Side-chain swaps in a minibinder against a toxin-antitoxin translational repressor

The target is the cytotoxic translational repressor of a toxin-antitoxin stability system from the Terrabacteria group.

Target sequence: MPTWDQLQTFRQDLKSLTPAQRKAFRKAVAKFVADLRAAKFRKSLRVKKMSGHEDIWEMTWAPDGRATFQYGDEVQSGEQHIVWRRIGTHDIFDRP

Starting binder sequence: DPELEVYLVRMPSGRIYEVFRDKSGRVFISAEEDDAAVEAHIRKLFPKAKSVTMLLGLADPDDQ

Computed backbone of the complex, before any changes:
Amino acid sequence: MPTWDQLQTFRQDLKSLTPAQRKAFRKAVAKFVADLRAAKFRKSLRVKKMSGHEDIWEMTWAPDGRATFQYGDEVQSGEQHIVWRRIGTHDIFDRP
Amino acid sequence: DPELEVYLVRMPSGRIYEVFRDKSGRVFISAEEDDAAVEAHIRKLFPKAKSVTMLLGLADPDDQ
Repeated sequence: MPTWDQLQTFRQDLKSLTPAQRKAFRKAVAKFVADLRAAKFRKSLRVKKMSGHEDIWEMTWAPDGRATFQYGDEVQSGEQHIVWRRIGTHDIFDRP
Repeated sequence: DPELEVYLVRMPSGRIYEVFRDKSGRVFISAEEDDAAVEAHIRKLFPKAKSVTMLLGLADPDDQ
């Protein structure tokens, strides 16, 4: 199963979301994990590399909801490792 | 979200866990930390689950 860490900035961003927004993110993460194991992300997640950033990716979890992540060194052999960086609206792309 | 069904599961300890199930029978549990007893309990509640995955560190702080 994929593993992940959260940057402190990500944890702070989560605190500023509503419970409904955090639930929407958790639902998107369930889809993200399933798709990562299938080696193909569904269109609705809009997973893509961020323009201007070599190692930073974005995911959509709501119409105005975005999160950024990077891949990290594997913690568990053979499993993808994700580092969640920021979460919020489109404005997080100024500070990914 | 029509892709995921949401369940609130109360454990014998009294803690409540948010559980997602997709159309294919994959089950996901929001939790702060890995807990084999919680996972085992969820497997008993969803005996036909194709898989059970713990989504660690994503639980709502107000629910914990």

None of these binders has been made or tested; structures and binding outcomes alike are computed.

The first variant is p.Leu4Gln, in the binder's first strand, where Leu4 rests against target Lys27 and Lys31. Given this swap, the binder is predicted to bind worse. No reliable bound arrangement emerges, but leucine probably suits the hydrocarbon stems of those lysines better than a polar amide does.

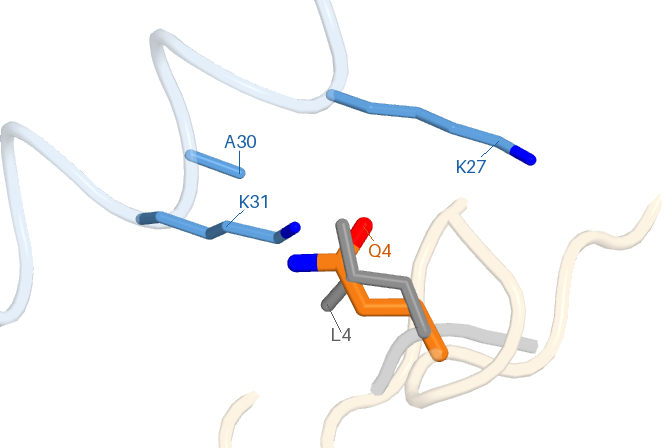
The p.Leu4Gln variant laid onto the parent's pose, with the old side chain gray, the new one orange, and target Lys27, Ala30 and Lys31 blue. Here and below, any dashes link polar atoms that lie close in one sampled model; the discussion ignores those that don't recur across predictions.

In the binder's third strand, p.Phe28Trp enlarges a ring that sits on target Ala30. Predicted binding goes down. The variant cannot be placed with confidence, though one possibility is that indole is too bulky for this close approach to the target helix.

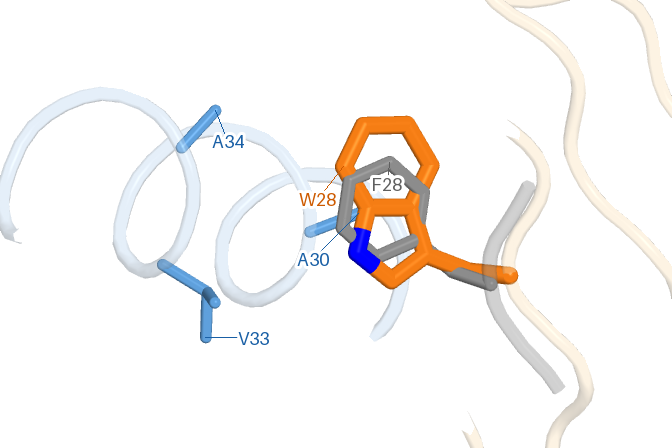
The p.Phe28Trp swap beside target Ala30, Val33 and Ala34.

Next, p.Asp1Ser comes with p.Leu56Tyr. Binder Asp1 touches target Lys27 and forms a salt bridge with Lys31, while Leu56, in the fourth strand, makes a backbone hydrogen bond to target Trp4. The prediction for the pair: a worse binder. Its pose is uncertain. Losing a charge pair could matter, but the two effects cannot be separated.

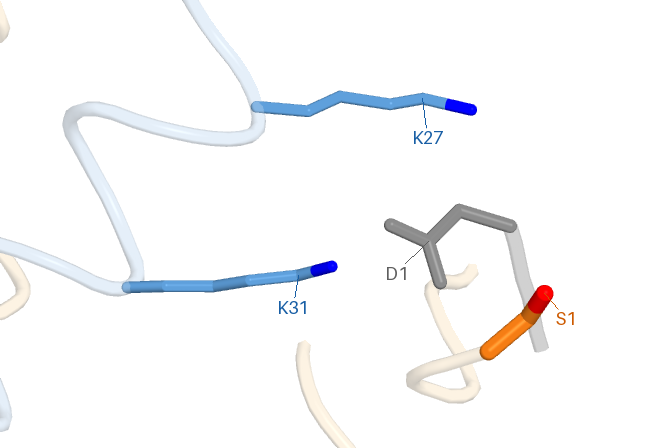
The p.Asp1Ser swap overlaid on the parent's pose, near target Lys27 and Lys31.

The swap p.Ser30Val changes a third-strand serine that only grazes target Arg26. This variant is expected to bind far better. Val30 packs against that arginine, probably supplying a nonpolar surface for its long stem, and valine also suits a strand. This becomes the parent sequence.

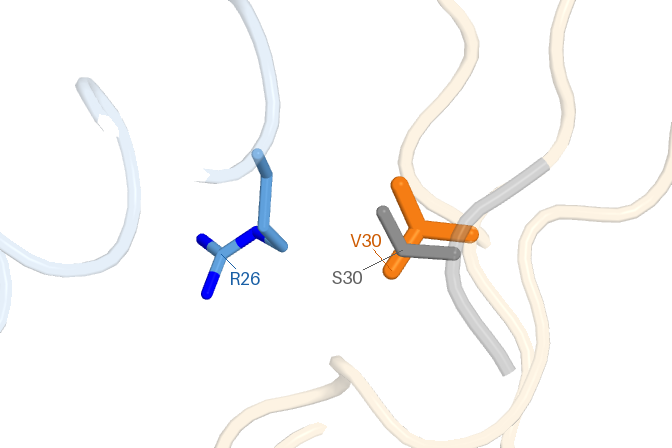
The p.Ser30Val swap beside target Arg26.

Another variant combines p.Glu3Asp and p.Phe20Arg. The binder's loop residue Glu3 lies against target Lys31 and pairs with both Lys31 and Arg42; its second-strand Phe20 covers target Arg26 and Lys27. The variant is modelled as a far worse binder than the parent sequence. There is no dependable pose, but a shorter acid may reach less well, and arginine brings positive charge to an already positive patch.

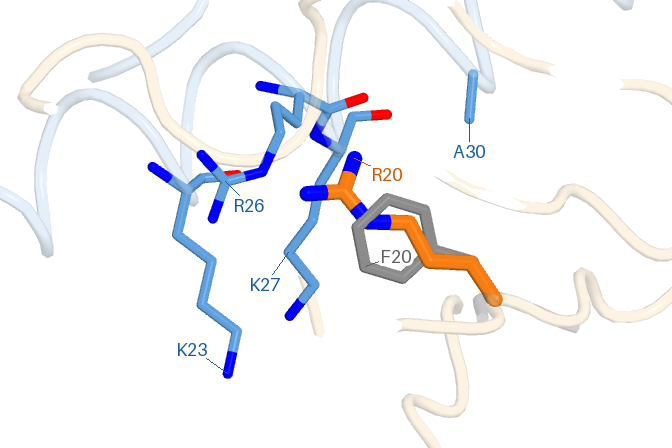
The p.Phe20Arg swap on the parent's pose, with target Lys23, Arg26, Lys27 and Ala30.

With p.Phe20Glu alone, an acid replaces that same ring over target Arg26 and Lys27. If the binder takes this swap, it is predicted to bind far worse. Again the pose is unresolved. Complementary charge apparently cannot replace a broad nonpolar face at this position.

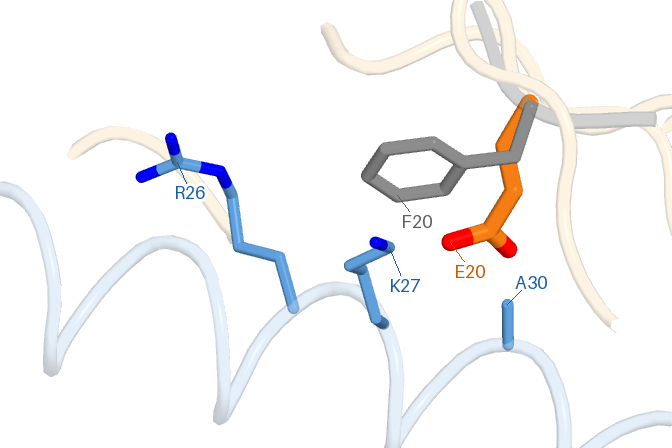
The p.Phe20Glu swap on the parent's pose, with target Arg26, Lys27 and Ala30.

Now p.Val6Asp joins p.Asp22Leu. Binder Val6, in the first strand, touches target Lys23, and Asp22, in the second, has no steady partner. With both swaps, computed binding goes up. Asp6 packs against target Lys23 and Lys27 and forms salt bridges with both, while Leu22 settles on target Ala30. Binder Phe28 also gains target Val33 and Ala34, and binder Glu3 hydrogen-bonds to target Ser44. Charge matching and nonpolar packing may both contribute, and both swaps enter the parent sequence.

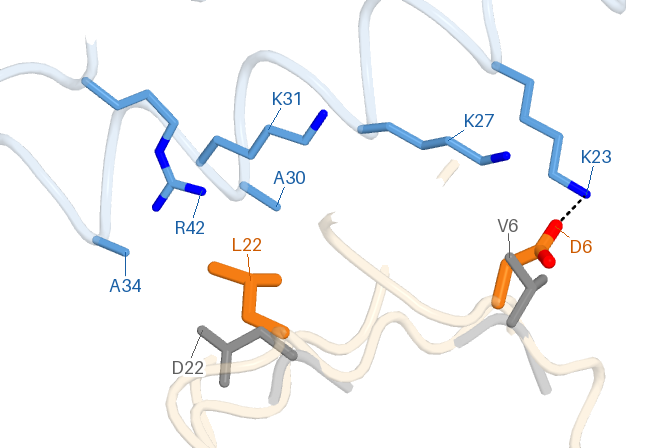
The p.Val6Asp and p.Asp22Leu swaps, with target residues including Lys23, Lys27 and Ala30.

In the binder's C-terminal loop, p.Leu58Gly removes a side chain nestled among target Trp4, Arg26 and Val29. The modelled result: a far worse binder. Gly58 keeps the backbone hydrogen bond to target Arg26, but the packing disappears, as does binder Gly57's backbone bond to target Gln6. The leucine probably anchors this loop.

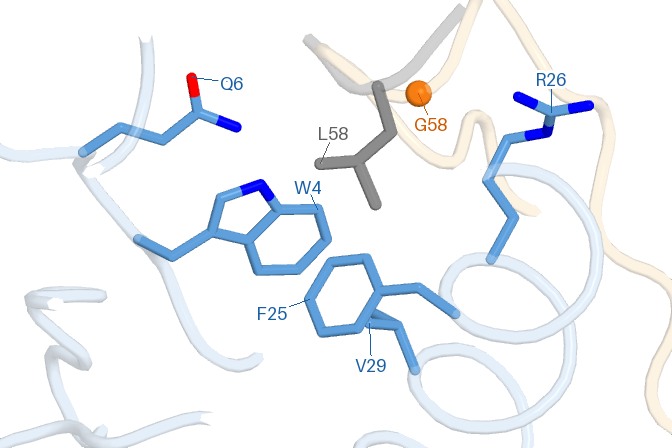
The p.Leu58Gly swap among target Trp4, Gln6, Phe25, Arg26 and Val29.

The next variant carries p.Glu18Tyr and p.Leu56Trp. Binder Glu18, in the second strand, leans on target Lys23 and pairs with target Lys23 and Arg26; binder Leu56 supplies the backbone bond to target Trp4. This variant is expected to bind far worse. No trustworthy pose is available. Removing the acid is a plausible cause, though the bulky tryptophan may contribute.

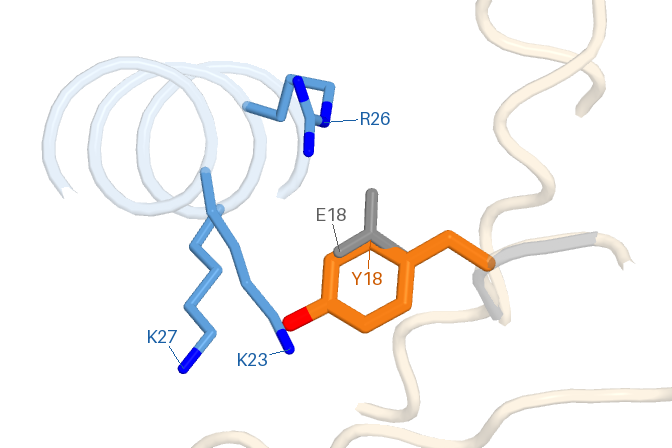
The p.Glu18Tyr swap on the parent's pose, near target Lys23, Arg26 and Lys27.

On its own, p.Glu18Asn puts a shorter, neutral amide in place of the acid bridging target Lys23 and Arg26. Against this target, the variant is predicted to be a worse binder than the parent sequence. Asn18 hardly reaches either residue, suggesting that charge, length or both matter here.

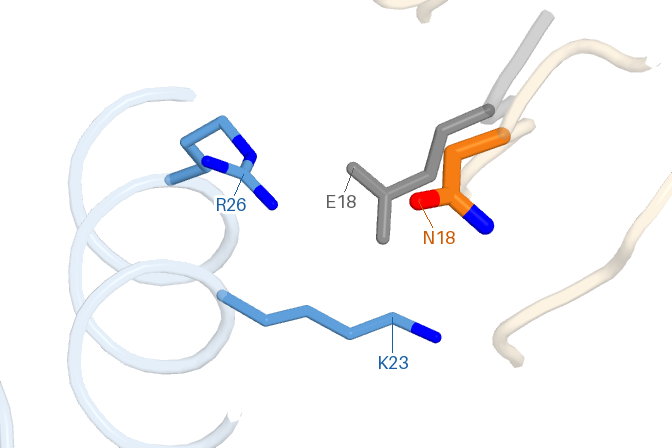
The p.Glu18Asn swap beside target Lys23 and Arg26.

The pair p.Asp6Asn and p.Phe20Met alters the binder's acid at target Lys23 and Lys27 and its ring on target Arg26 and Lys27. Given both, the binder is expected to bind far worse. Its placement is unclear. Asparagine cannot form salt bridges and methionine lacks a flat face, so either could be responsible.

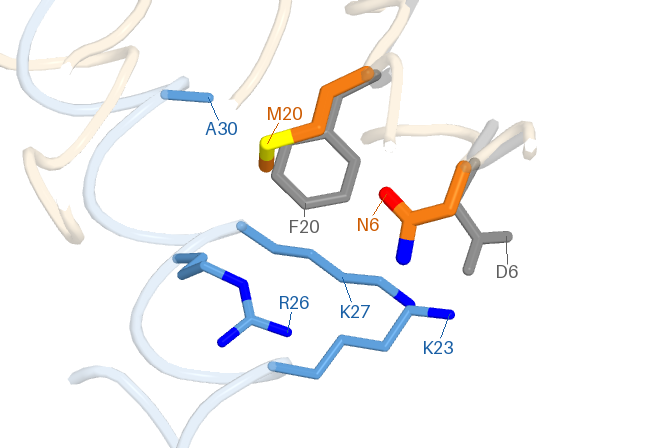
The p.Asp6Asn and p.Phe20Met swaps on the parent's pose, with target Lys23, Arg26, Lys27 and Ala30.

Then p.Glu18Asp and p.Phe20Trp shorten the acid paired with target Lys23 and Arg26 and enlarge the ring over target Arg26 and Lys27. Predicted binding drops sharply. Asp18 keeps only the Lys23 bridge, and Trp20 spreads onto target Lys23 and Ala30 as well. Meanwhile binder Asp6 loses its packing and binder Leu22 shifts from target Ala30 to Lys31. The larger ring may displace its neighbours, although its effect is not isolated.

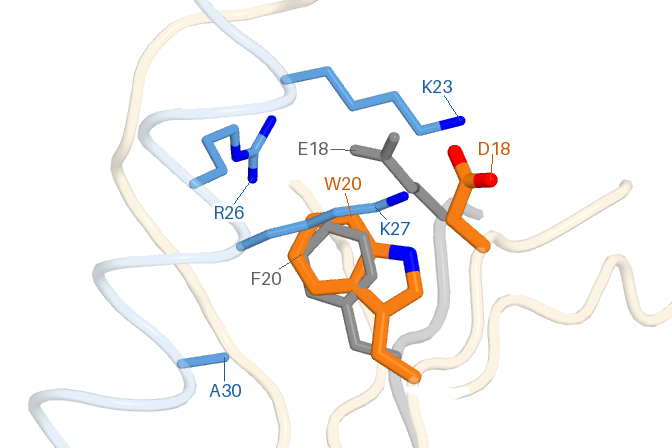
The p.Phe20Trp and p.Glu18Asp swaps, with target Lys23, Arg26, Lys27 and Ala30.

Toward the binder's C-terminus, p.Thr53Gly comes with p.Asp63Leu. Fourth-strand Thr53 touches target Met1, and Asp63, in the tail, has no lasting contact. The computed outcome: a better binder. Gly53 only brushes Met1 and Leu63 finds no steady partner, so their own contacts do not explain it. A small repositioning may help, since binder Phe20, Phe28 and Leu55 gain target Ala30, Met1 and Trp4, respectively, although binder Asp60 loses its bridge to target Arg22. Both swaps join the parent sequence.

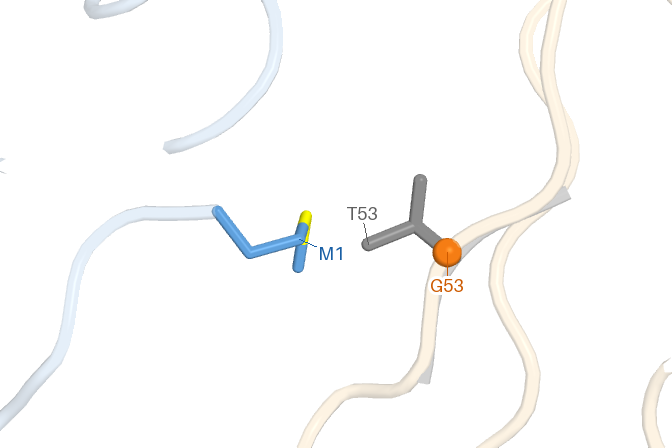
The p.Thr53Gly swap beside target Met1.

The swaps p.Leu4Glu and p.Leu22Trp replace binder leucines resting on target Lys27 and Ala30, respectively. This variant is predicted to bind far worse. Glu4 adds a salt bridge to Lys27 and Trp22 extends to target Lys31, but binder Glu3 loses its bridges to target Lys31 and Arg42. The new contacts seem to come at the expense of more useful ones.

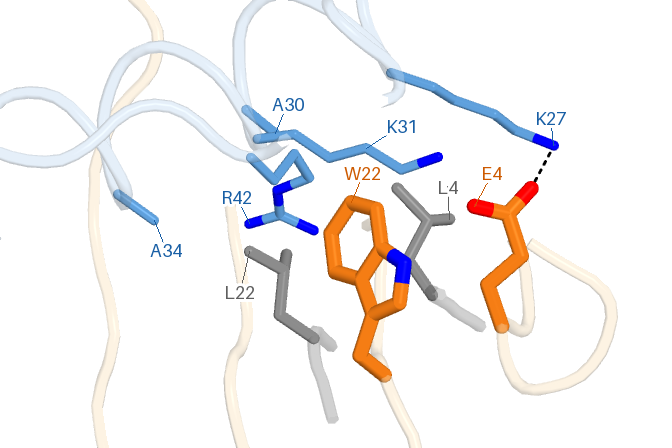
The p.Leu22Trp and p.Leu4Glu swaps, with target residues including Lys27, Ala30, Lys31 and Arg42.

With p.Val30Met, the binder side chain lying against target Arg26 grows longer. The variant is modelled as about as good a binder as the parent sequence. Met30 packs against the same arginine, suggesting that nonpolar contact matters more here than exact shape. The parent sequence keeps valine.

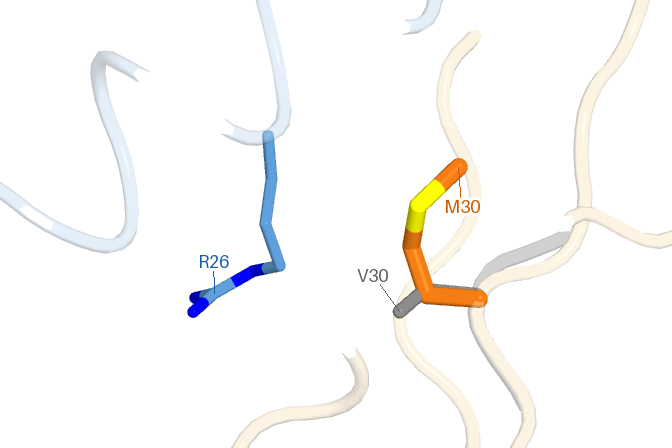
The p.Val30Met swap beside target Arg26.

Together, p.Glu3Thr and p.Glu18Asp change the acid paired with target Lys31 and Arg42 and the one paired with target Lys23 and Arg26. If the binder receives both, it is expected to bind far worse. Asp18 keeps both bridges this time, whereas Thr3 scarcely meets Lys31. That points toward the loss of Glu3, without proving it.

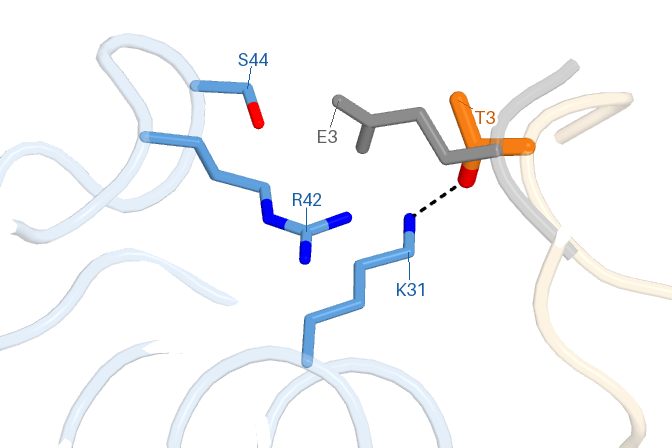
The p.Glu3Thr swap near target Lys31, Arg42 and Ser44.

The combination of p.Glu18Gln and p.Leu22Met neutralizes the acid at target Lys23 and Arg26 and replaces the leucine on target Ala30. Computed binding goes down. Gln18 makes only a hydrogen bond to target Arg26, while Met22 touches target Ala30 and Lys31. Binder Asp60 picks up a bridge to target Arg26, but this may not make up for the lost charge, consistent with p.Glu18Asn.

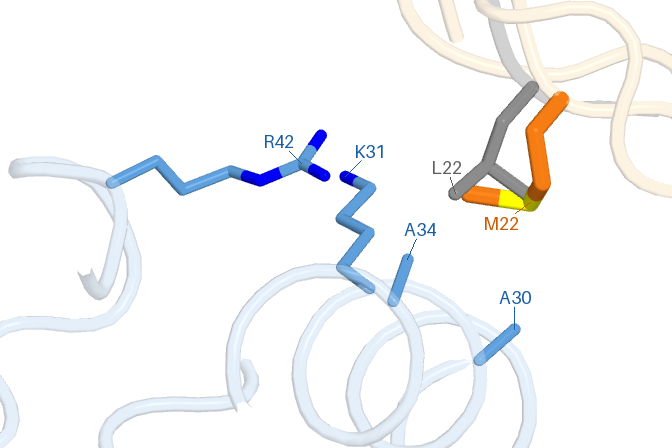
The p.Leu22Met swap near target Ala30, Lys31, Ala34 and Arg42.

The best design overall carries p.Val6Asp, p.Asp22Leu, p.Ser30Val, p.Thr53Gly and p.Asp63Leu. It is predicted to bind far better than the starting sequence, with a confidently modelled interface.

Final binder sequence: DPELEDYLVRMPSGRIYEVFRLKSGRVFIVAEEDDAAVEAHIRKLFPKAKSVGMLLGLADPDLQ

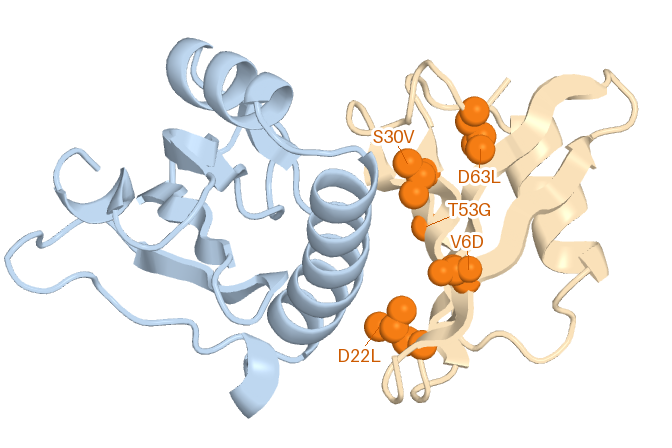
The final complex, with the target pale blue, the binder pale orange, and side chains that differ from the start as orange spheres.

The predictions favor a binder that covers the target helix with nonpolar side chains and meets its positive charges with acids. Binder Asp1 and Glu3 pair with target Lys31, and Glu3 also with Arg42; binder Asp6 pairs with target Lys23 and Lys27, and binder Glu18 with target Lys23 and Arg26. For packing, the preferred binder residues are phenylalanine at 20 and 28, leucine at 4 and 22, and valine or methionine at 30. Binder Leu55 and Leu58 hold the region around target Trp4, alongside the backbone bond from binder Leu56.

The predictions disfavor neutralizing those acids, stripping the side chain from binder position 58, or putting polar residues at 4 and 20, even when the charge looks complementary. Tryptophan at binder positions 20, 22 and 28 also looks best avoided, though only at 28 is it assessed alone.